The target is an MD-2-related lipid-recognition domain-containing protein from Cellia. The site in question consists mostly of loops, with a small contribution from strands.

Target sequence: MTGYWIACVLYVSSVMVSCIKLNFESFEQTFGEDSMLCDVRVRKFNRTTSVLNGTFHILHDVSNEVQYQLDMYYSRLGNQQYNQLPMKLPSAGICDFIANLYTVYPEITAMFVNFPVANECPITVRDMHVFDREFPSEIWPVVMRKAGLWKLAVNGVFQGKPRLAFSFTLRATNE

Starting design, a helical minibinder of 73 residues: SPMIDKYERLFNKAEKAGDLEKMFSVGLDFLEAIQAYRNAVDPGDEAAQAEIAEAERVAEIMHNTWYDRYNNP

Computed backbone of the complex, before any changes:
């Protein structure tokens, strides 16, 4: 009895559960510096960890008339050969998007200093700071924990016209 | 199309089993197979390009089916 239980525990402990760590690899703003200047970069914190650091400068008050959409890309080879996930994630006005972040992904709102509070609308001119923050890997969907390179592209649209675009990449590695 | 039939069968099997992780993985494998096929065929081959377009439409449906199930357990 005792020996069997110990063997079962050791077997479970020796079965490697593939843990995926996501590290920031890059950040790029492609459009809309006059609406929000994304003065942020990825930097190495140590040999295994990269962090996001800098300031997002909101240059104009905004509310739900600006719609935000997220597009997702995956490179199994971990290079620039991406396949875009064909899902159409619902767009949301920025105030509603932020309120949802507090409910579903409070780990993301916690990355920022001076982030808008829940239900703040309009969002006023401000500087939002990120001080050497890791990506919170625990929020990444379990089904999407696959090694390679993930790209998240955020697009803001006002009355059908592009207002803001930035993206960041996360390198997913087995630990 | 043999490619489309293969991945639809795998996706439907995973969906019947309620295996959300497998449904997602099949969808990614299909996207990669579509890209491999695109790389192998002549861009001017209209029949092959039509098959690719249909496969991409099917992949979108599969991904949206998975997404709806994932968010409405």
């Amino acid at each position: 009895m005792t020996g069997y239980w110990i063997a079962c525990v050791l077997y479970v402990s020796s079965v490697m559960v593939s843990c995926i760590k996501l590290n920031f690899e890059s950040f790029e703003q492609t459009f809309g510096e006059d609406s929000m200047l994304c003065d942020v970069r990825v930097r190495k914190f140590n040999r295994t960890t990269s962090v996001l650091n800098g300031t997002f400068h909101i240059l104009h008050d905004v509310s739900n008339e600006v719609q935000y959409q997220l597009d997702m890309y995956y490179s199994r080879l971990g290079n620039q050969q991406y396949n875009q996930l064909p899902m159409k994630l619902p767009s949301a006005g920025i105030c509603d998007f932020i309120a949802n972040l507090y409910t579903v992904y409070p780990e993301i709102t916690a990355m920022f200093v001076n982030f808008p509070v829940a239900n703040e609308c309009p969002i006023t001119v401000r500087d939002m700071h990120v001080f050497d923050r890791e990506f919170p890997s625990e929020i990444w969907p379990v089904v999407m924990r696959k090694a390679g390179l993930w790209k998240l592209a955020v697009n803001g649209v006002f009355q059908g016209k592009p207002r803001l675009a930035f993206s960041f990449t996360l390198r997913a590695t087995n630990e | 199309s043999p490619m489309i039939d293969k991945y639809e069968r795998l996706f439907n099997k995973a969906e019947k089993a309620g295996d959300l992780e497998k449904m997602f993985s099949v969808g990614l494998d299909f996207l990669e197979a579509i890209q491999a096929y695109r790389n192998a065929v002549d861009p001017g081959d209209e029949a092959a390009q039509a098959e690719i377009a249909e496969a991409e439409r099917v992949a979108e449906i599969m991904h949206n089916t998975w997404y709806d199930r994932y968010n409405n357990p």

All structures and binding outcomes here are computed predictions, with no affinity measurements behind them. Each variant is made from the best design so far, called the template, and compared with it. Substitutions are always in the binder.

Q: The starting design cannot be placed reliably on the target, so A59 in helix 3 has no assignable partners. How does A59->F fare?

A: It ranks worse. The added aromatic ring leaves the placement uncertain, and no contacts explain the decline.

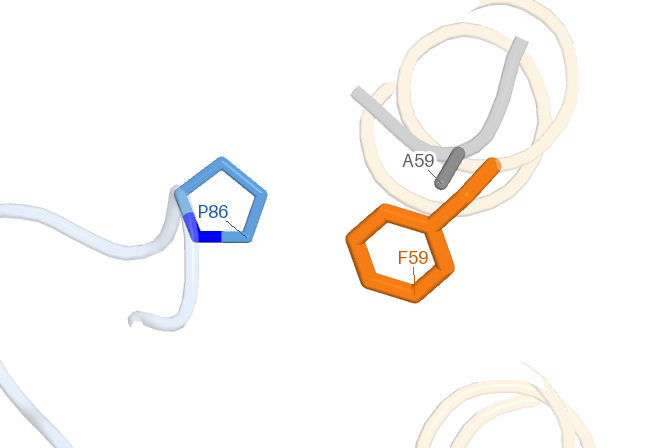
A59->F near target P86, with the old side chain gray, the new one orange and target residues blue, as in all close-ups. Only one of the repeated predictions is pictured each time, with dashes for its possible hydrogen bonds; the description keeps to bonds found in a majority of the models.

Q: What happens with L31->W in helix 2, where the leucine's partners are also unknown?

A: The variant comes out behind in the prediction. A larger hydrophobic side chain here yields no dependable binding mode from which to infer a cause.

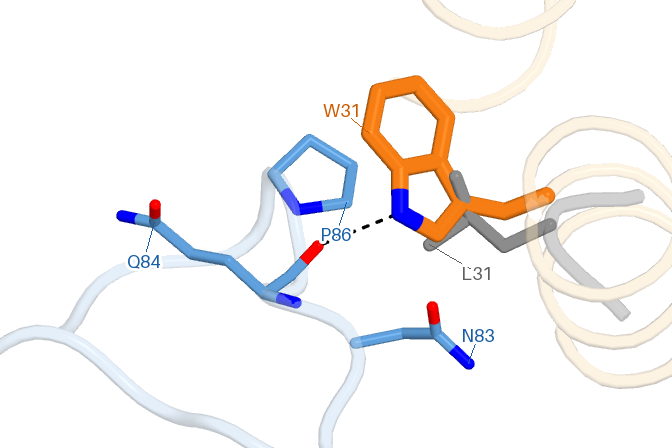
L31->W beside target N83, Q84 and P86.

Q: H63->K puts a flexible, positive side chain in helix 3, replacing a histidine with no established contacts. What follows?

A: It ranks worse. The binder's position stays unresolved, as does the reason.

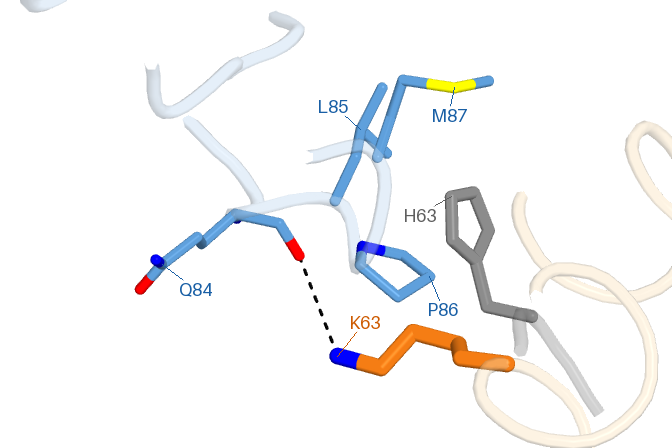
H63->K with target Q84, L85, P86 and M87.

Q: Y70, late in helix 3, likewise has no defined partners. How does Y70->R compare?

A: It is predicted to bind more weakly. Trading the ring for a positive charge gives no trustworthy interface to interpret.

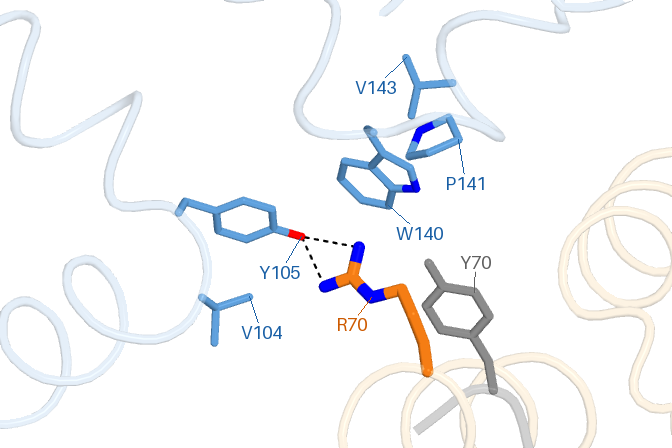
Y70->R near target Y105, W140, P141 and V143.

Q: What about Y70->F, which removes only the hydroxyl of that same tyrosine?

A: It ranks far better and becomes the template. The binder now has a credible placement, with F70 against target P141 and V143. This nonpolar patch plausibly suits a plain ring better than tyrosine or arginine, whose polar groups are costly to bury.

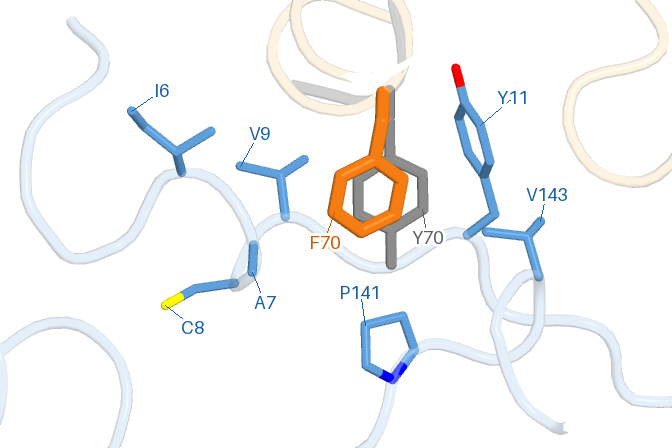
Y70->F near target P141 and V143, with the old binder laid onto the new pose.

Q: E21 in helix 2 touches target V143 and forms a salt bridge with target K146. What does the shortening E21->D do?

A: The variant ranks worse. D21 keeps both interactions, so the contacts do not explain the result, though its shorter reach may make their geometry less favorable.

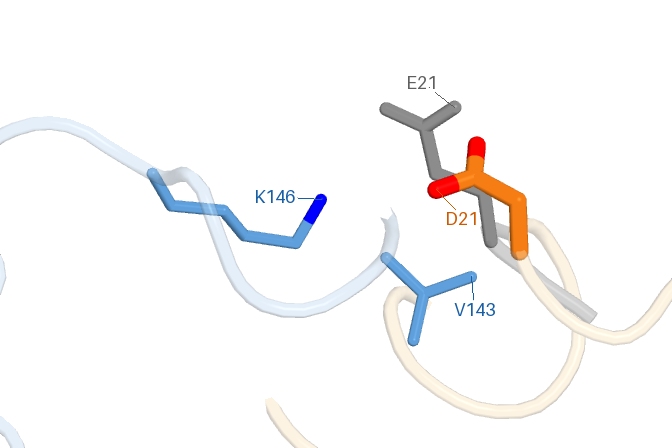
E21->D with target V143 and K146.

Q: N72 lies in a binder loop and makes no lasting contact with the target. How does N72->L fare?

A: It comes out behind in the prediction. Leucine finds no stable partner either, and may simply leave hydrophobic surface exposed to water.

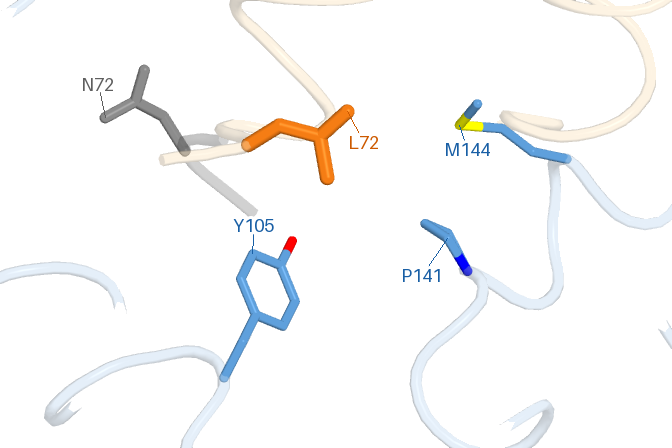
N72->L near target Y105, P141 and M144, with the old binder superimposed on the new pose.

Q: R69 in helix 3 also lacks a consistent target partner. What is the effect of R69->A?

A: The variant is predicted to bind far more weakly. A69 does not engage the target, but other contacts shift: binder H63 meets target L85, binder L28 loses it, and binder N64 loses its hydrogen bond to the backbone of target K88. The arginine may support the interface indirectly, by steadying the binder's shape.

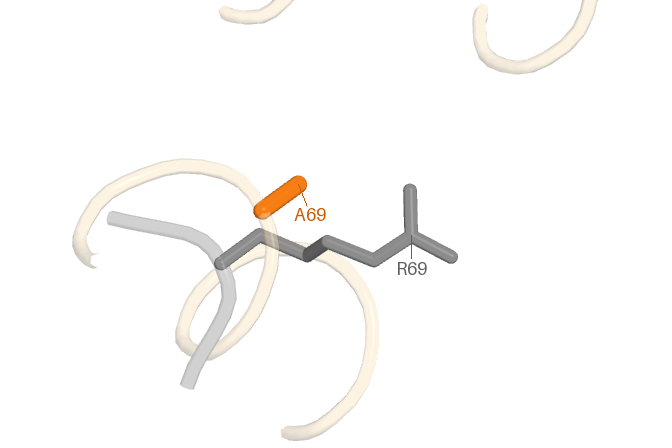
R69->A, with no target residue close enough to be drawn.

Q: Y67 in helix 3 rests against target M87 and L89. How does Y67->M compare?

A: It ranks far worse. M67 retains the contact with L89 but loses M87, suggesting that a slim, flexible chain cannot cover this hydrophobic stretch as a broad ring does.

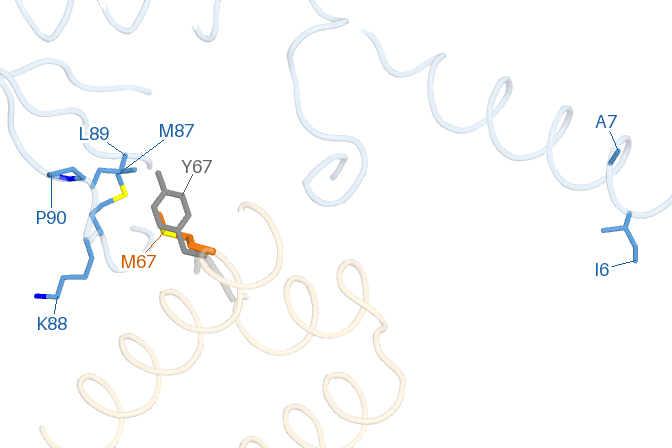
Y67->M with target M87, K88, L89 and P90.

Q: R9 in helix 1 has no regular target contact, while E32 in helix 2 lies along target R76 and forms a salt bridge with it. What do R9->K and E32->D do together?

A: The pair comes out ahead in the prediction, and both enter the template. K9 still has no steady partner. D32 gives up the packing against R76 but keeps the salt bridge and adds a hydrogen bond to target N83. That bond could explain the gain, although neither substitution is tested alone.

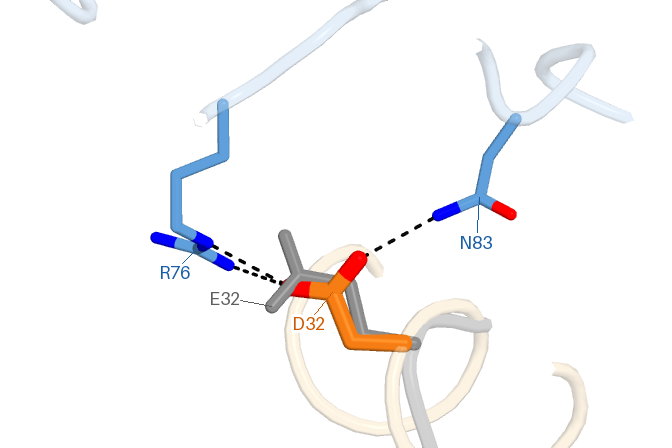
E32->D beside target R76 and N83.

Q: E60 in helix 3 leans on target P86. What comes of E60->V?

A: Predicted binding is weaker. V60 only grazes P86, probably because valine, though more hydrophobic, lacks glutamate's reach.

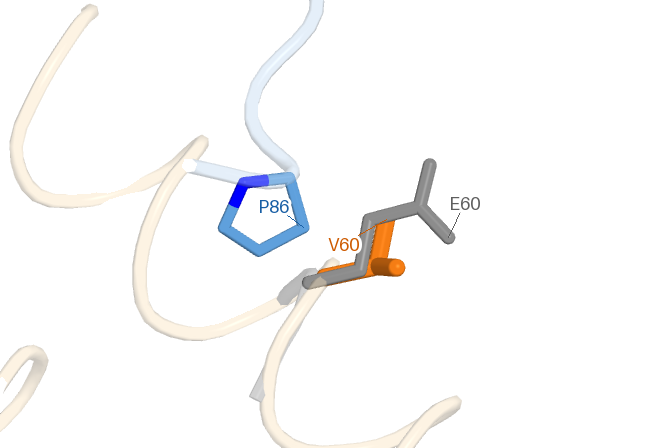
E60->V next to target P86.

Q: F24 in helix 2 nestles among target L85, M144, K146 and W150. N64 in helix 3 touches target M87 and hydrogen-bonds to the backbone of target K88. How does F24->V combined with N64->V fare?

A: The variant ranks worse. V24 contacts only target V143, and V64 keeps M87 without the hydrogen bond. Binder L20 and W66 gain contacts with target V143 and M87, respectively, while binder D29 loses its salt bridge to target R76. Losing either the ring or the hydrogen bond could be responsible, and their effects cannot be separated.

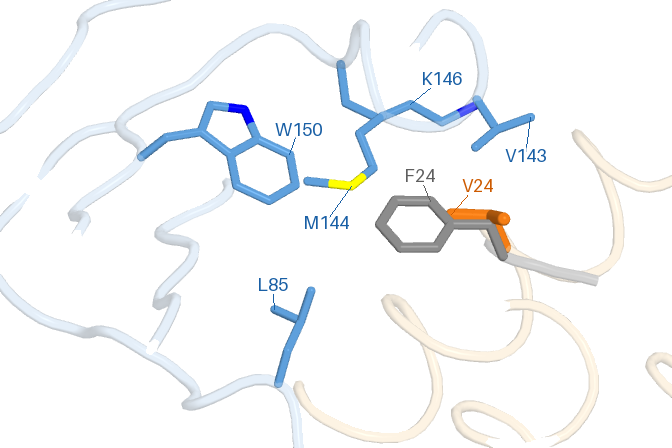
F24->V among target L85, V143, M144, K146 and W150.

Q: In the current template, H63 sits against target P86 and M87. What does H63->F bring?

A: It is predicted to bind more tightly and is carried forward. F63 keeps both partners and adds target L85, which binder L28 relinquishes. A nonpolar ring likely matches this hydrophobic loop better than histidine does. The earlier lysine result fits that reading, though it comes from a template with no settled placement.

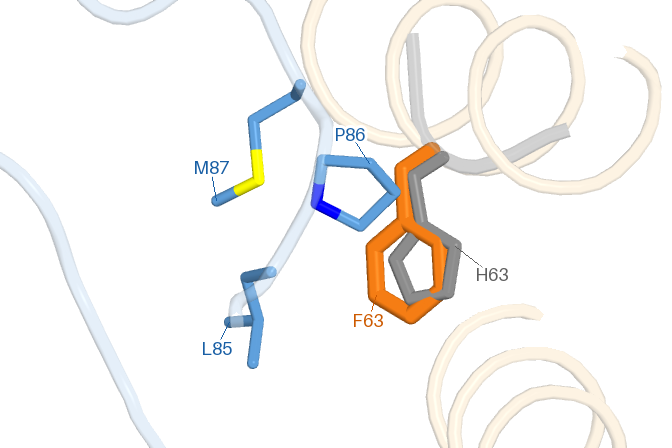
H63->F with target L85, P86 and M87.

Q: D32 forms a salt bridge with target R76 and a hydrogen bond with target N83. How does D32->L, similar in shape but nonpolar, compare?

A: It comes out far behind in the prediction. L32 touches R76 but makes neither polar interaction, so packing alone appears to be a poor replacement for an acid here.

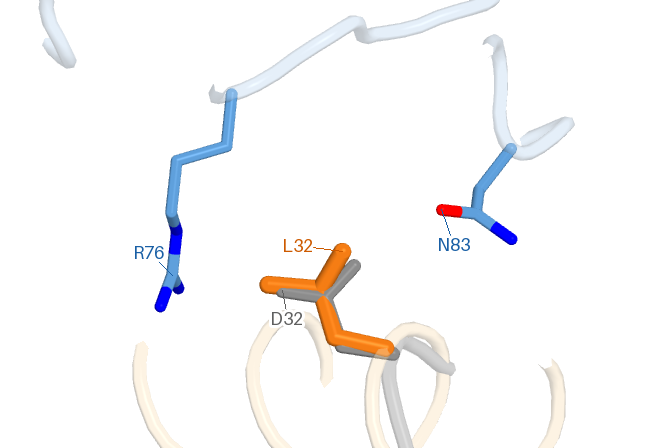
D32->L beside target R76 and N83.

Q: W66 in helix 3 covers target V143 and M144. What results from W66->L?

A: The variant ranks worse. L66 has no persistent target contact. Binder F24 picks up V143, but binder E21 loses both V143 and its salt bridge to target K146. The large indole probably spans a gap that leucine cannot, helping to keep neighboring contacts aligned.

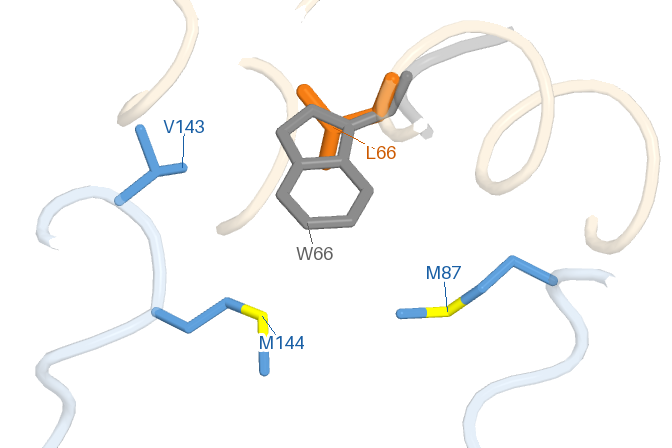
W66->L near target M87, V143 and M144.

The best design overall carries R9->K, E32->D, H63->F and Y70->F. It ranks far better than the start, and its interface is predicted with confidence.

Final sequence: SPMIDKYEKLFNKAEKAGDLEKMFSVGLDFLDAIQAYRNAVDPGDEAAQAEIAEAERVAEIMFNTWYDRFNNP

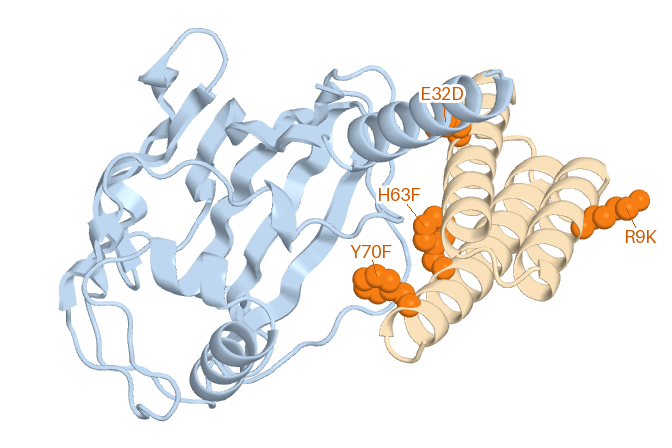
The final complex, with the target pale blue, the binder pale orange and side chains that differ from the start as orange spheres.

The predictions favor an aromatic face on binder helix 3, set against the target's hydrophobic loops: F63 on L85, P86 and M87; W66 on V143 and M144; Y67 on M87, L89 and P90; and F70 on P141 and V143. Phenylalanine is the preferred residue among those tried at 63 and 70. Alongside these rings, binder E60 reaches target P86, and binder N64 hydrogen-bonds to the backbone of target K88.

On helix 2, the predictions favor acids of suitable length facing the target's positive charges: glutamate at 21 for K146, and D29 and D32 for R76, with D32 also bonding to target N83. Binder F24 fills the patch beside target W150. The cases for F24, N64 and aspartate over glutamate at 32 rest on paired substitutions.

The changes to avoid, by these predictions, are replacing interface rings with smaller or charged side chains, shortening E21, and exchanging the acids at 32 or 60 for aliphatic residues. Binder R69 is also best kept, even though it makes no steady contact with the target.